# Antibody replacements against a bacterial Fe-S cluster protector protein

Target, the bacterial Fe-S cluster protector protein (residues unprefixed): MAEVTCARCEKVGPALDHLPMAGARGTLVRSRICVPCWELWVEESKLLINHHGIEVADPQQRKRLYPIMAEFLKLPEL

Starting antibody Fv and first working design (heavy chain H:, light chain L:, each numbered sequentially): VH: EVQLQQSGAELVKPGASVKLSCTASGFTSSYNEFHWVKQRPEQGLEWIGRINLSNRRTKYDPKFQGKATITADTSSNSAYLQLSSLTSEDTAVYYCSRNEGLLYLGYWGQGTLVTVSA VL: DIQMTQSPSSLSASLGGKVTITCKASQDISVSLAWYQHKPGKGPRLLIHYVFFPAPGIPSRFSGSGSGRDYSFSISNLEPEDIATYYCLQSRSLVTFGGGTKLEIK

Every structure and binding effect described here is a computational prediction, not a measurement.

## The R8–K11 segment and the helical face

Problem 1. Evaluate the effect of H:Y31->D and L:H49->E on affinity for the target.

Solution. Predicted affinity falls sharply, and no reliable pose emerges. H:Y31, in CDR-H1, rests against R8 and C9 and hydrogen-bonds to K74 and the R8 backbone. Framework residue L:H49 grazes L48, where a negative charge may be unwelcome. This trial cannot separate the replacements.

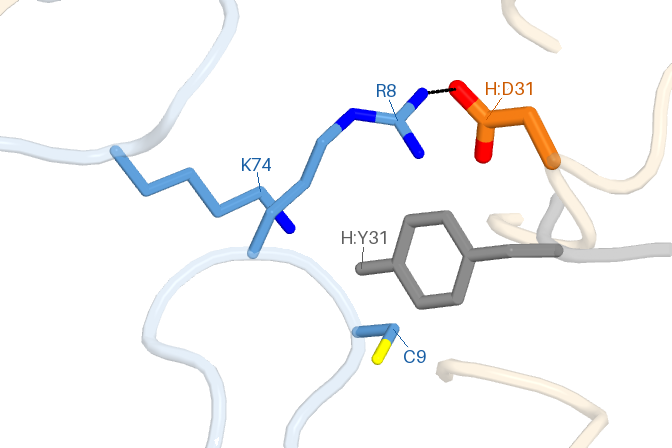
H:Y31->D near R8, C9 and K74, with the old side chain gray, the new one orange and target residues blue. Throughout, dashed lines are the polar contacts of just the one model drawn; a bond that most other predictions lack is treated as absent in the text.

Problem 2. True or false: H:R57->P with H:G101->L makes the antibody a weaker binder.

Solution. True, it is predicted to be much weaker, with no dependable pose. H:R57 in CDR-H2 only brushes E10, and H:G101 in CDR-H3 brushes E44 and F72. Proline restricts the backbone and leucine needs room, so either might distort its loop.

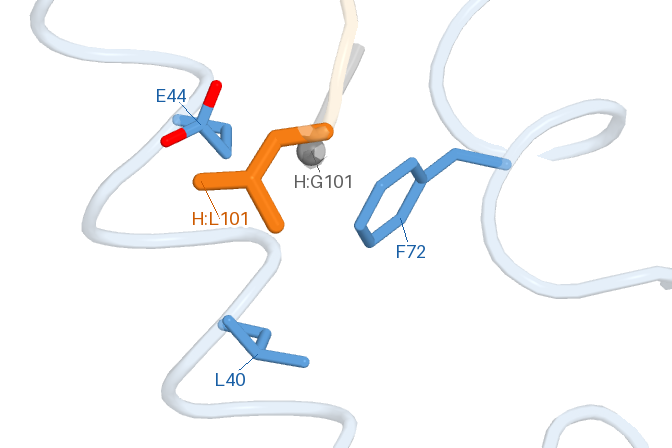
H:G101->L with L40, E44 and F72.

Problem 3. Suppose H:S29->Y and H:N55->D were introduced. What would happen to binding?

Solution. Probably little change, by prediction. H:29 trades a glancing contact with L40 for equally faint ones with E44 and L47. H:55 loses its hydrogen bond to E10 and merely grazes K11. The H:E33–K74 salt bridge also goes, but new contacts, including a backbone hydrogen bond from L:P54 to H52, may compensate. The working design stays.

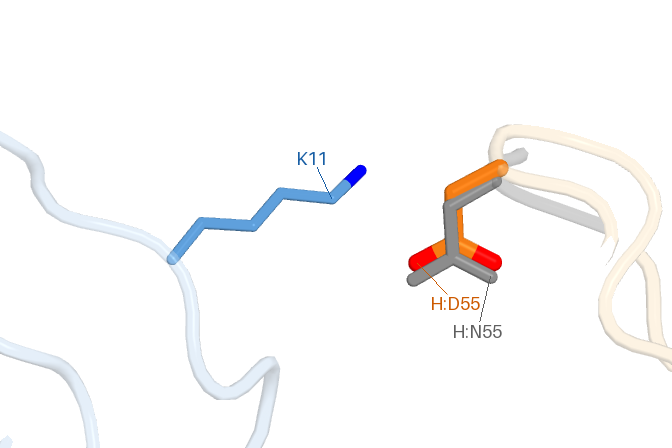
H:N55->D near K11, with the old binder laid onto the new pose.

Problem 4. Evaluate the effect of H:N55->E and L:Y50->R on affinity.

Solution. Predicted affinity drops steeply, and the complex cannot be placed with confidence. H:N55 hydrogen-bonds to E10, while L:Y50 in CDR-L2 lies against I68 and E71. Since an acid at H:55 is tolerated in trial 3, losing the aromatic ring is the likelier cause, although glutamate's longer reach could matter.

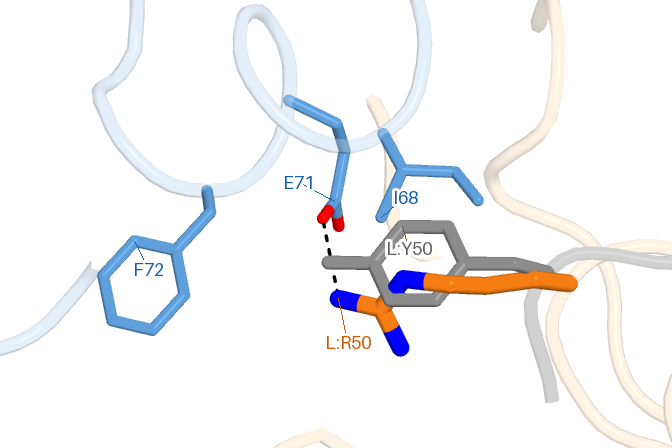
L:Y50->R with I68, E71 and F72.

Problem 5. True or false: H:Y31->D with L:F52->V weakens binding.

Solution. False; predicted binding barely shifts. Aspartate exchanges the tyrosine's packing and hydrogen bonds for a salt bridge with R8, and L:52 gives up only a faint contact with R64. H:Y31->D can therefore be tolerated, which points to L:H49->E as the trouble in trial 1. Neither replacement is kept.

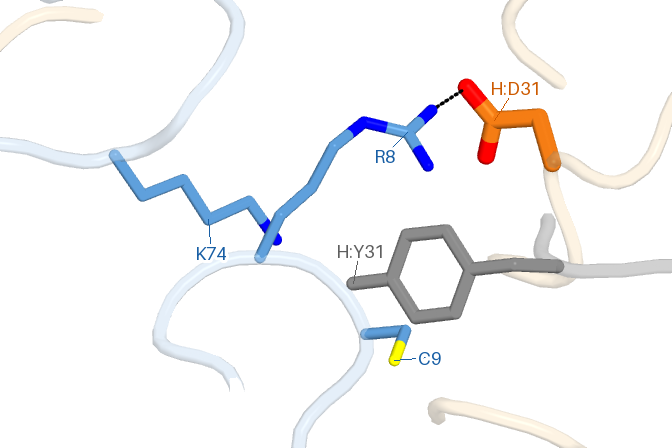
H:Y31->D with R8, C9 and K74.

## The surfaces around E44, E71 and E10

Problem 6. Suppose the binder receives H:G101->T and H:L102->D. How would binding respond?

Solution. It is predicted to weaken. H:L102 nestles among W41, E44, L48 and F72, a largely hydrophobic patch. Aspartate retains only E44, hydrogen-bonding through its backbone but bringing like charges together. Threonine at H:101 makes just glancing contacts. Lost packing and repulsion plausibly explain the decline.

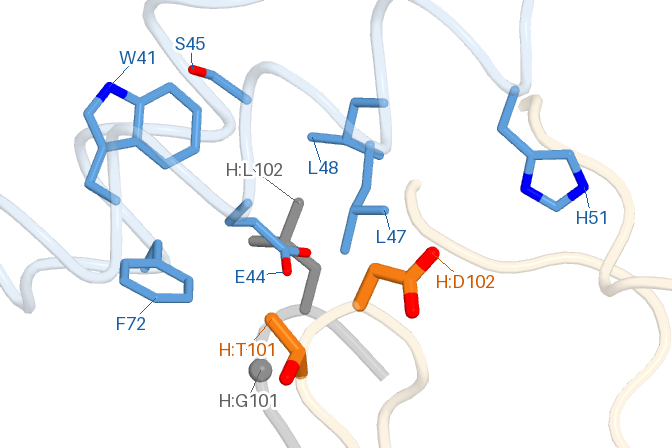
H:L102->D and H:G101->T near W41, E44, L48 and F72.

Problem 7. Evaluate the effect of H:N55->S and L:S32->G on affinity.

Solution. Predicted affinity increases. Serine keeps the hydrogen bond from H:55 to E10 and adds packing, while glycine at L:32 surrenders a hydrogen bond to E71. Elsewhere, H:R50 forms a salt bridge with E10, H:N52 settles against E10, and the H:L102 backbone hydrogen-bonds to E44. Smaller side chains may let the loops seat more closely. Both replacements enter the working design.

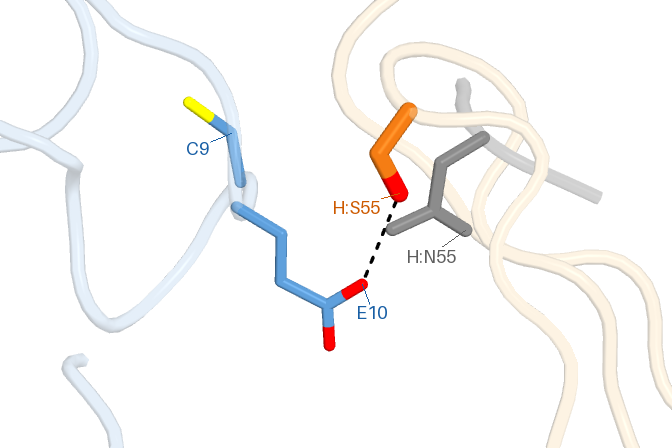
H:N55->S beside C9 and E10.

Problem 8. True or false: H:G101->S with L:G32->P gives a weaker binder.

Solution. True, in the prediction. Serine gains a hydrogen bond to E44, proline presses against E71, and H:R57 forms a salt bridge with E10. However, the hydrogen bonds from the H:L102 backbone to E44 and from L:S91 to E71 disappear. Replacing these glycines may displace neighbours whose contacts are worth more.

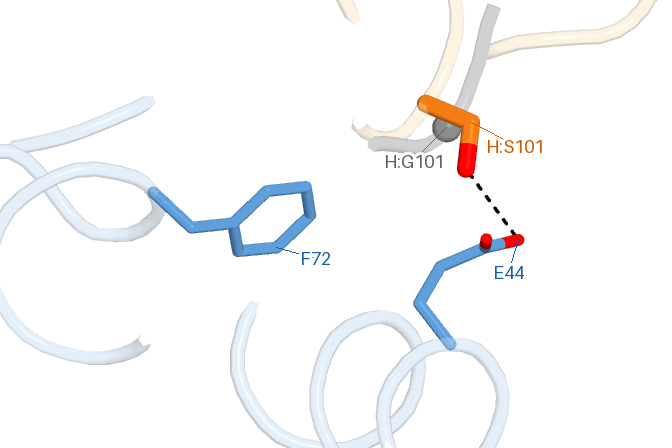
H:G101->S with E44 and F72.

Problem 9. Suppose H:G101->H and H:L102->D were made. What would become of binding?

Solution. It is expected to weaken. Histidine packs and hydrogen-bonds with E44. Aspartate holds on to F72 and the backbone bond to E44, but loses W41 and L48 and again places an acid beside an acid. H:L102->D has now fared poorly with different partners, suggesting that this site prefers a hydrophobic residue, though H:G101 changes each time too.

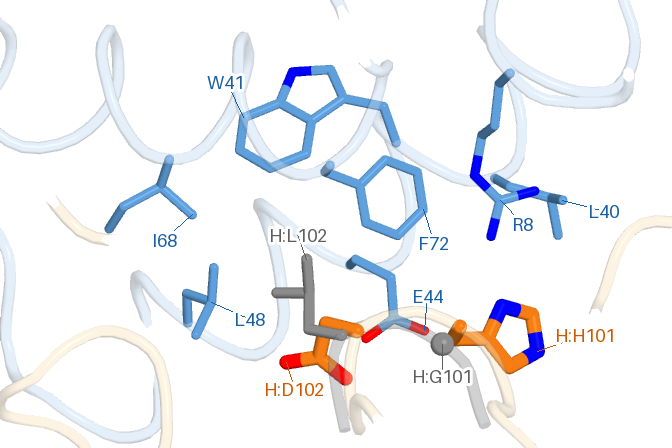
H:L102->D and H:G101->H near W41, E44, L48 and F72.

## CDR-H2 beside C9, E10 and K11

Problem 10. Evaluate the effect of H:N52->S and H:L105->F on affinity.

Solution. There is no discernible effect on predicted affinity. H:N52 hydrogen-bonds to the C9 backbone and rests on E10, whereas the shorter serine hardly reaches either. H:105 makes no lasting target contact as either residue. New packing between H:Y31 and C37 may offset the loss. The working design is unchanged.

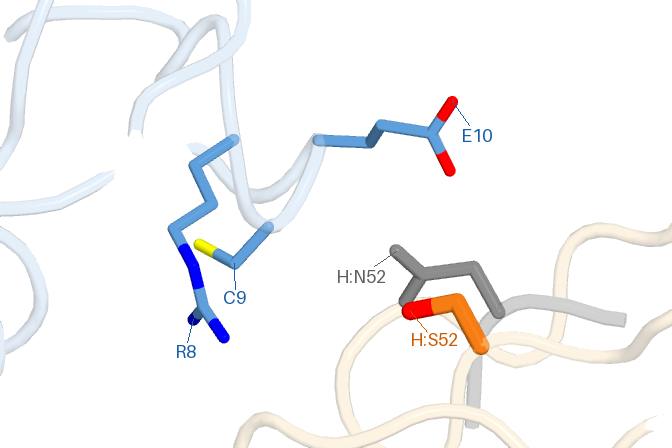
H:N52->S with R8, C9 and E10.

Problem 11. True or false: H:S54->A with H:R57->I weakens the binder.

Solution. False, it is predicted to bind more strongly. Alanine preserves the packing of H:54 against K11, and isoleucine lies against E10, which arginine only skimmed. Lysine and glutamate have nonpolar carbon stems, so small or branched hydrophobic residues may suit them while H:R50 pairs with the E10 charge. Both replacements are carried forward, with their separate contributions unknown.

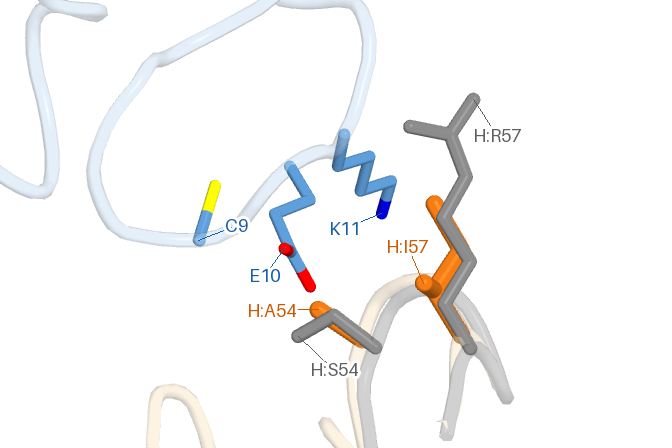
H:S54->A and H:R57->I along C9, E10 and K11.

## The first and third loops of each chain

Problem 12. Suppose L:V31->R and L:S91->K were introduced. What would binding do?

Solution. It is predicted to weaken greatly, leaving no trustworthy pose. L:V31 in CDR-L1 sits on nonpolar P67 and I68, and L:S91 in CDR-L3 hydrogen-bonds to E71. Positive charge might seem attractive near E71, but these long side chains may not fit where compact ones do.

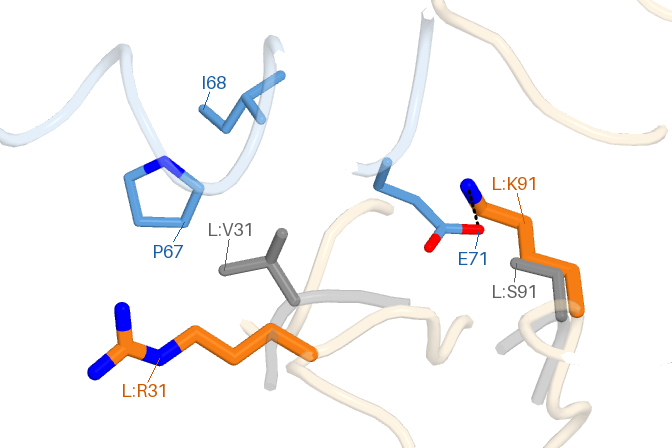
L:V31->R and L:S91->K with P67, I68 and E71.

Problem 13. Evaluate the effect of H:Y104->Q and L:G32->Y on affinity.

Solution. Predicted affinity decreases greatly. H:104 moves from grazing K74 to packing against E71. The new tyrosine, unlike glycine with its faint touch on E71, covers P67, E71 and E77 and hydrogen-bonds to E77 and the P67 backbone. Yet H:R50 loses its salt bridge with E10, and H:N52 its hydrogen bonds to C9 and E10. Added bulk on one side may pry the other loose.

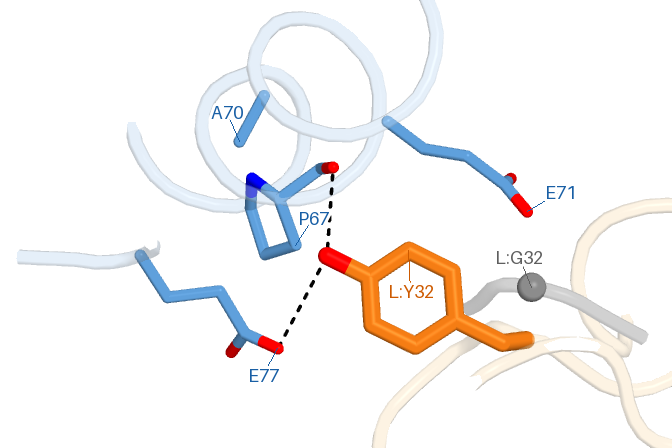
L:G32->Y among P67, A70, E71 and E77.

Problem 14. True or false: H:F34->E with H:N99->T makes binding weaker.

Solution. False; the prediction is stronger binding. Neither position holds a steady target contact before or after, so direct contacts do not explain the gain. H:N52 acquires a hydrogen bond to the R8 backbone and H:S55 packs against K11, perhaps through a shift in the loops. Both replacements join the working design.

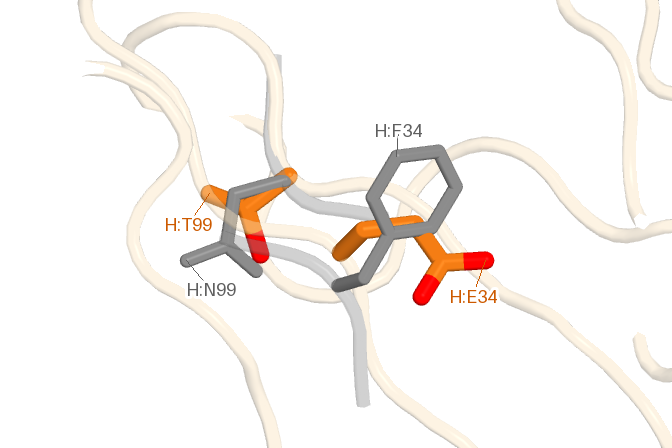
H:F34->E and H:N99->T, with no target residue close enough to draw.

Problem 15. Suppose the binder takes H:I57->V and L:S30->F. What would happen to binding?

Solution. Little change is predicted. Valine rests on E10 as isoleucine does. Phenylalanine swaps the serine's hydrogen bond to E77 for packing against it, and the H:E33–K74 salt bridge returns. Both positions seem to allow some latitude, and the working design stays.

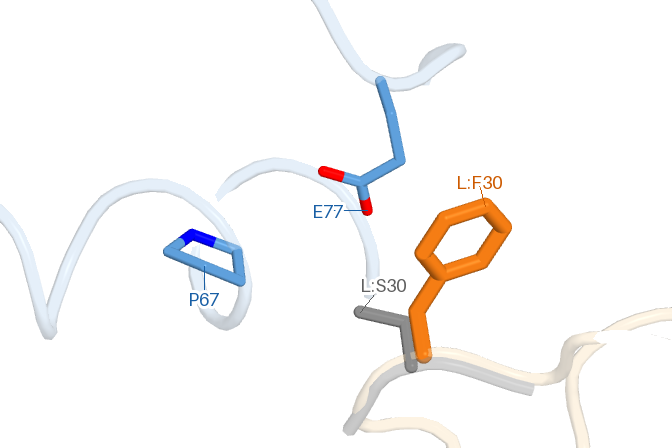
L:S30->F with P67 and E77.

Problem 16. Evaluate the effect of H:Y31->I and L:V31->L on affinity.

Solution. Predicted affinity falls substantially. Isoleucine keeps C9 and the backbone hydrogen bond to R8 but loses the tyrosine's packing on P36 and C37. Leucine keeps P67 but loses I68. H:S55 also lets go of K11 and the C9 backbone, and gains elsewhere evidently do not compensate. Shape seems to matter beyond hydrophobicity, although trial 5 cautions against blaming the missing tyrosine alone.

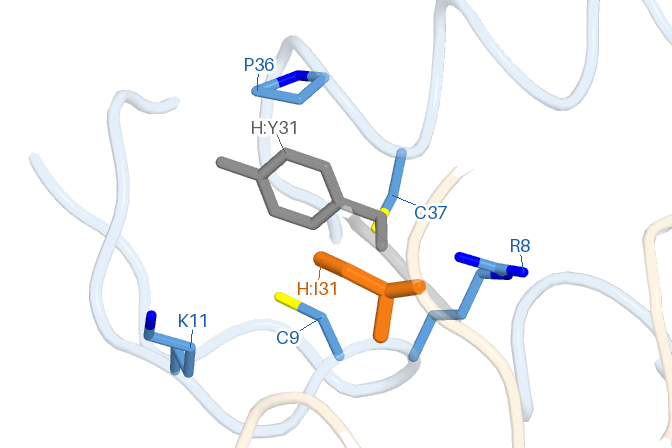
H:Y31->I near R8, C9, P36 and C37.

## What this target wants from a binder

The best design comes from trial 14 and carries H:F34->E, H:S54->A, H:N55->S, H:R57->I, H:N99->T and L:S32->G. It is predicted to bind far better than the start, with a confidently modelled interface.

Final sequence: VH: EVQLQQSGAELVKPGASVKLSCTASGFTSSYNEEHWVKQRPEQGLEWIGRINLASRITKYDPKFQGKATITADTSSNSAYLQLSSLTSEDTAVYYCSRTEGLLYLGYWGQGTLVTVSA VL: DIQMTQSPSSLSASLGGKVTITCKASQDISVGLAWYQHKPGKGPRLLIHYVFFPAPGIPSRFSGSGSGRDYSFSISNLEPEDIATYYCLQSRSLVTFGGGTKLEIK

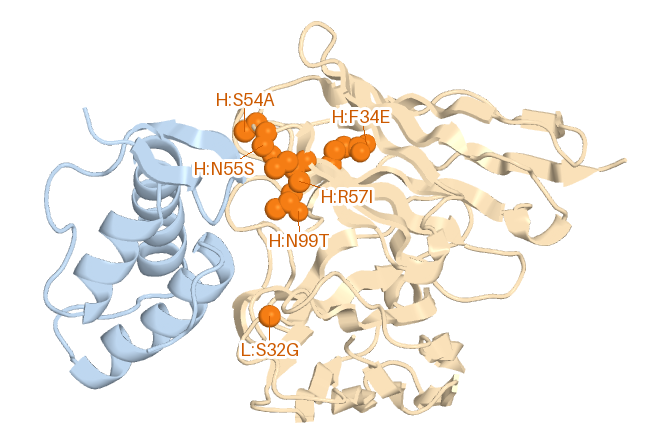
The final complex, with the target pale blue, the binder pale orange and side chains that differ from the start as orange spheres.

Along R8–K11, the predictions favor a close-fitting CDR-H2: positive H:R50 opposite E10, hydrogen bonding from H:N52 and H:S55, alanine at H:54 and a branched hydrophobic residue at H:57. H:Y31 extends the contact to P36 and C37, though aspartate is tolerated there in the starting design.

On the helices, they favor hydrophobic H:L102 among W41, L48 and F72, compact L:V31 on P67 and I68, and aromatic L:Y50 on I68 and E71. L:F53, never varied, covers L48, H52, I54 and I68. Small polar L:S91 serves E71, while L:S30 and positive L:R92 meet E77.

Because all replacements come in pairs, the warnings are inferences. The predictions favor keeping glycine at H:101 and L:32, and avoiding acids at H:102 and L:49, long basic residues at L:31, L:50 and L:91, and local gains that cost the hold on E10.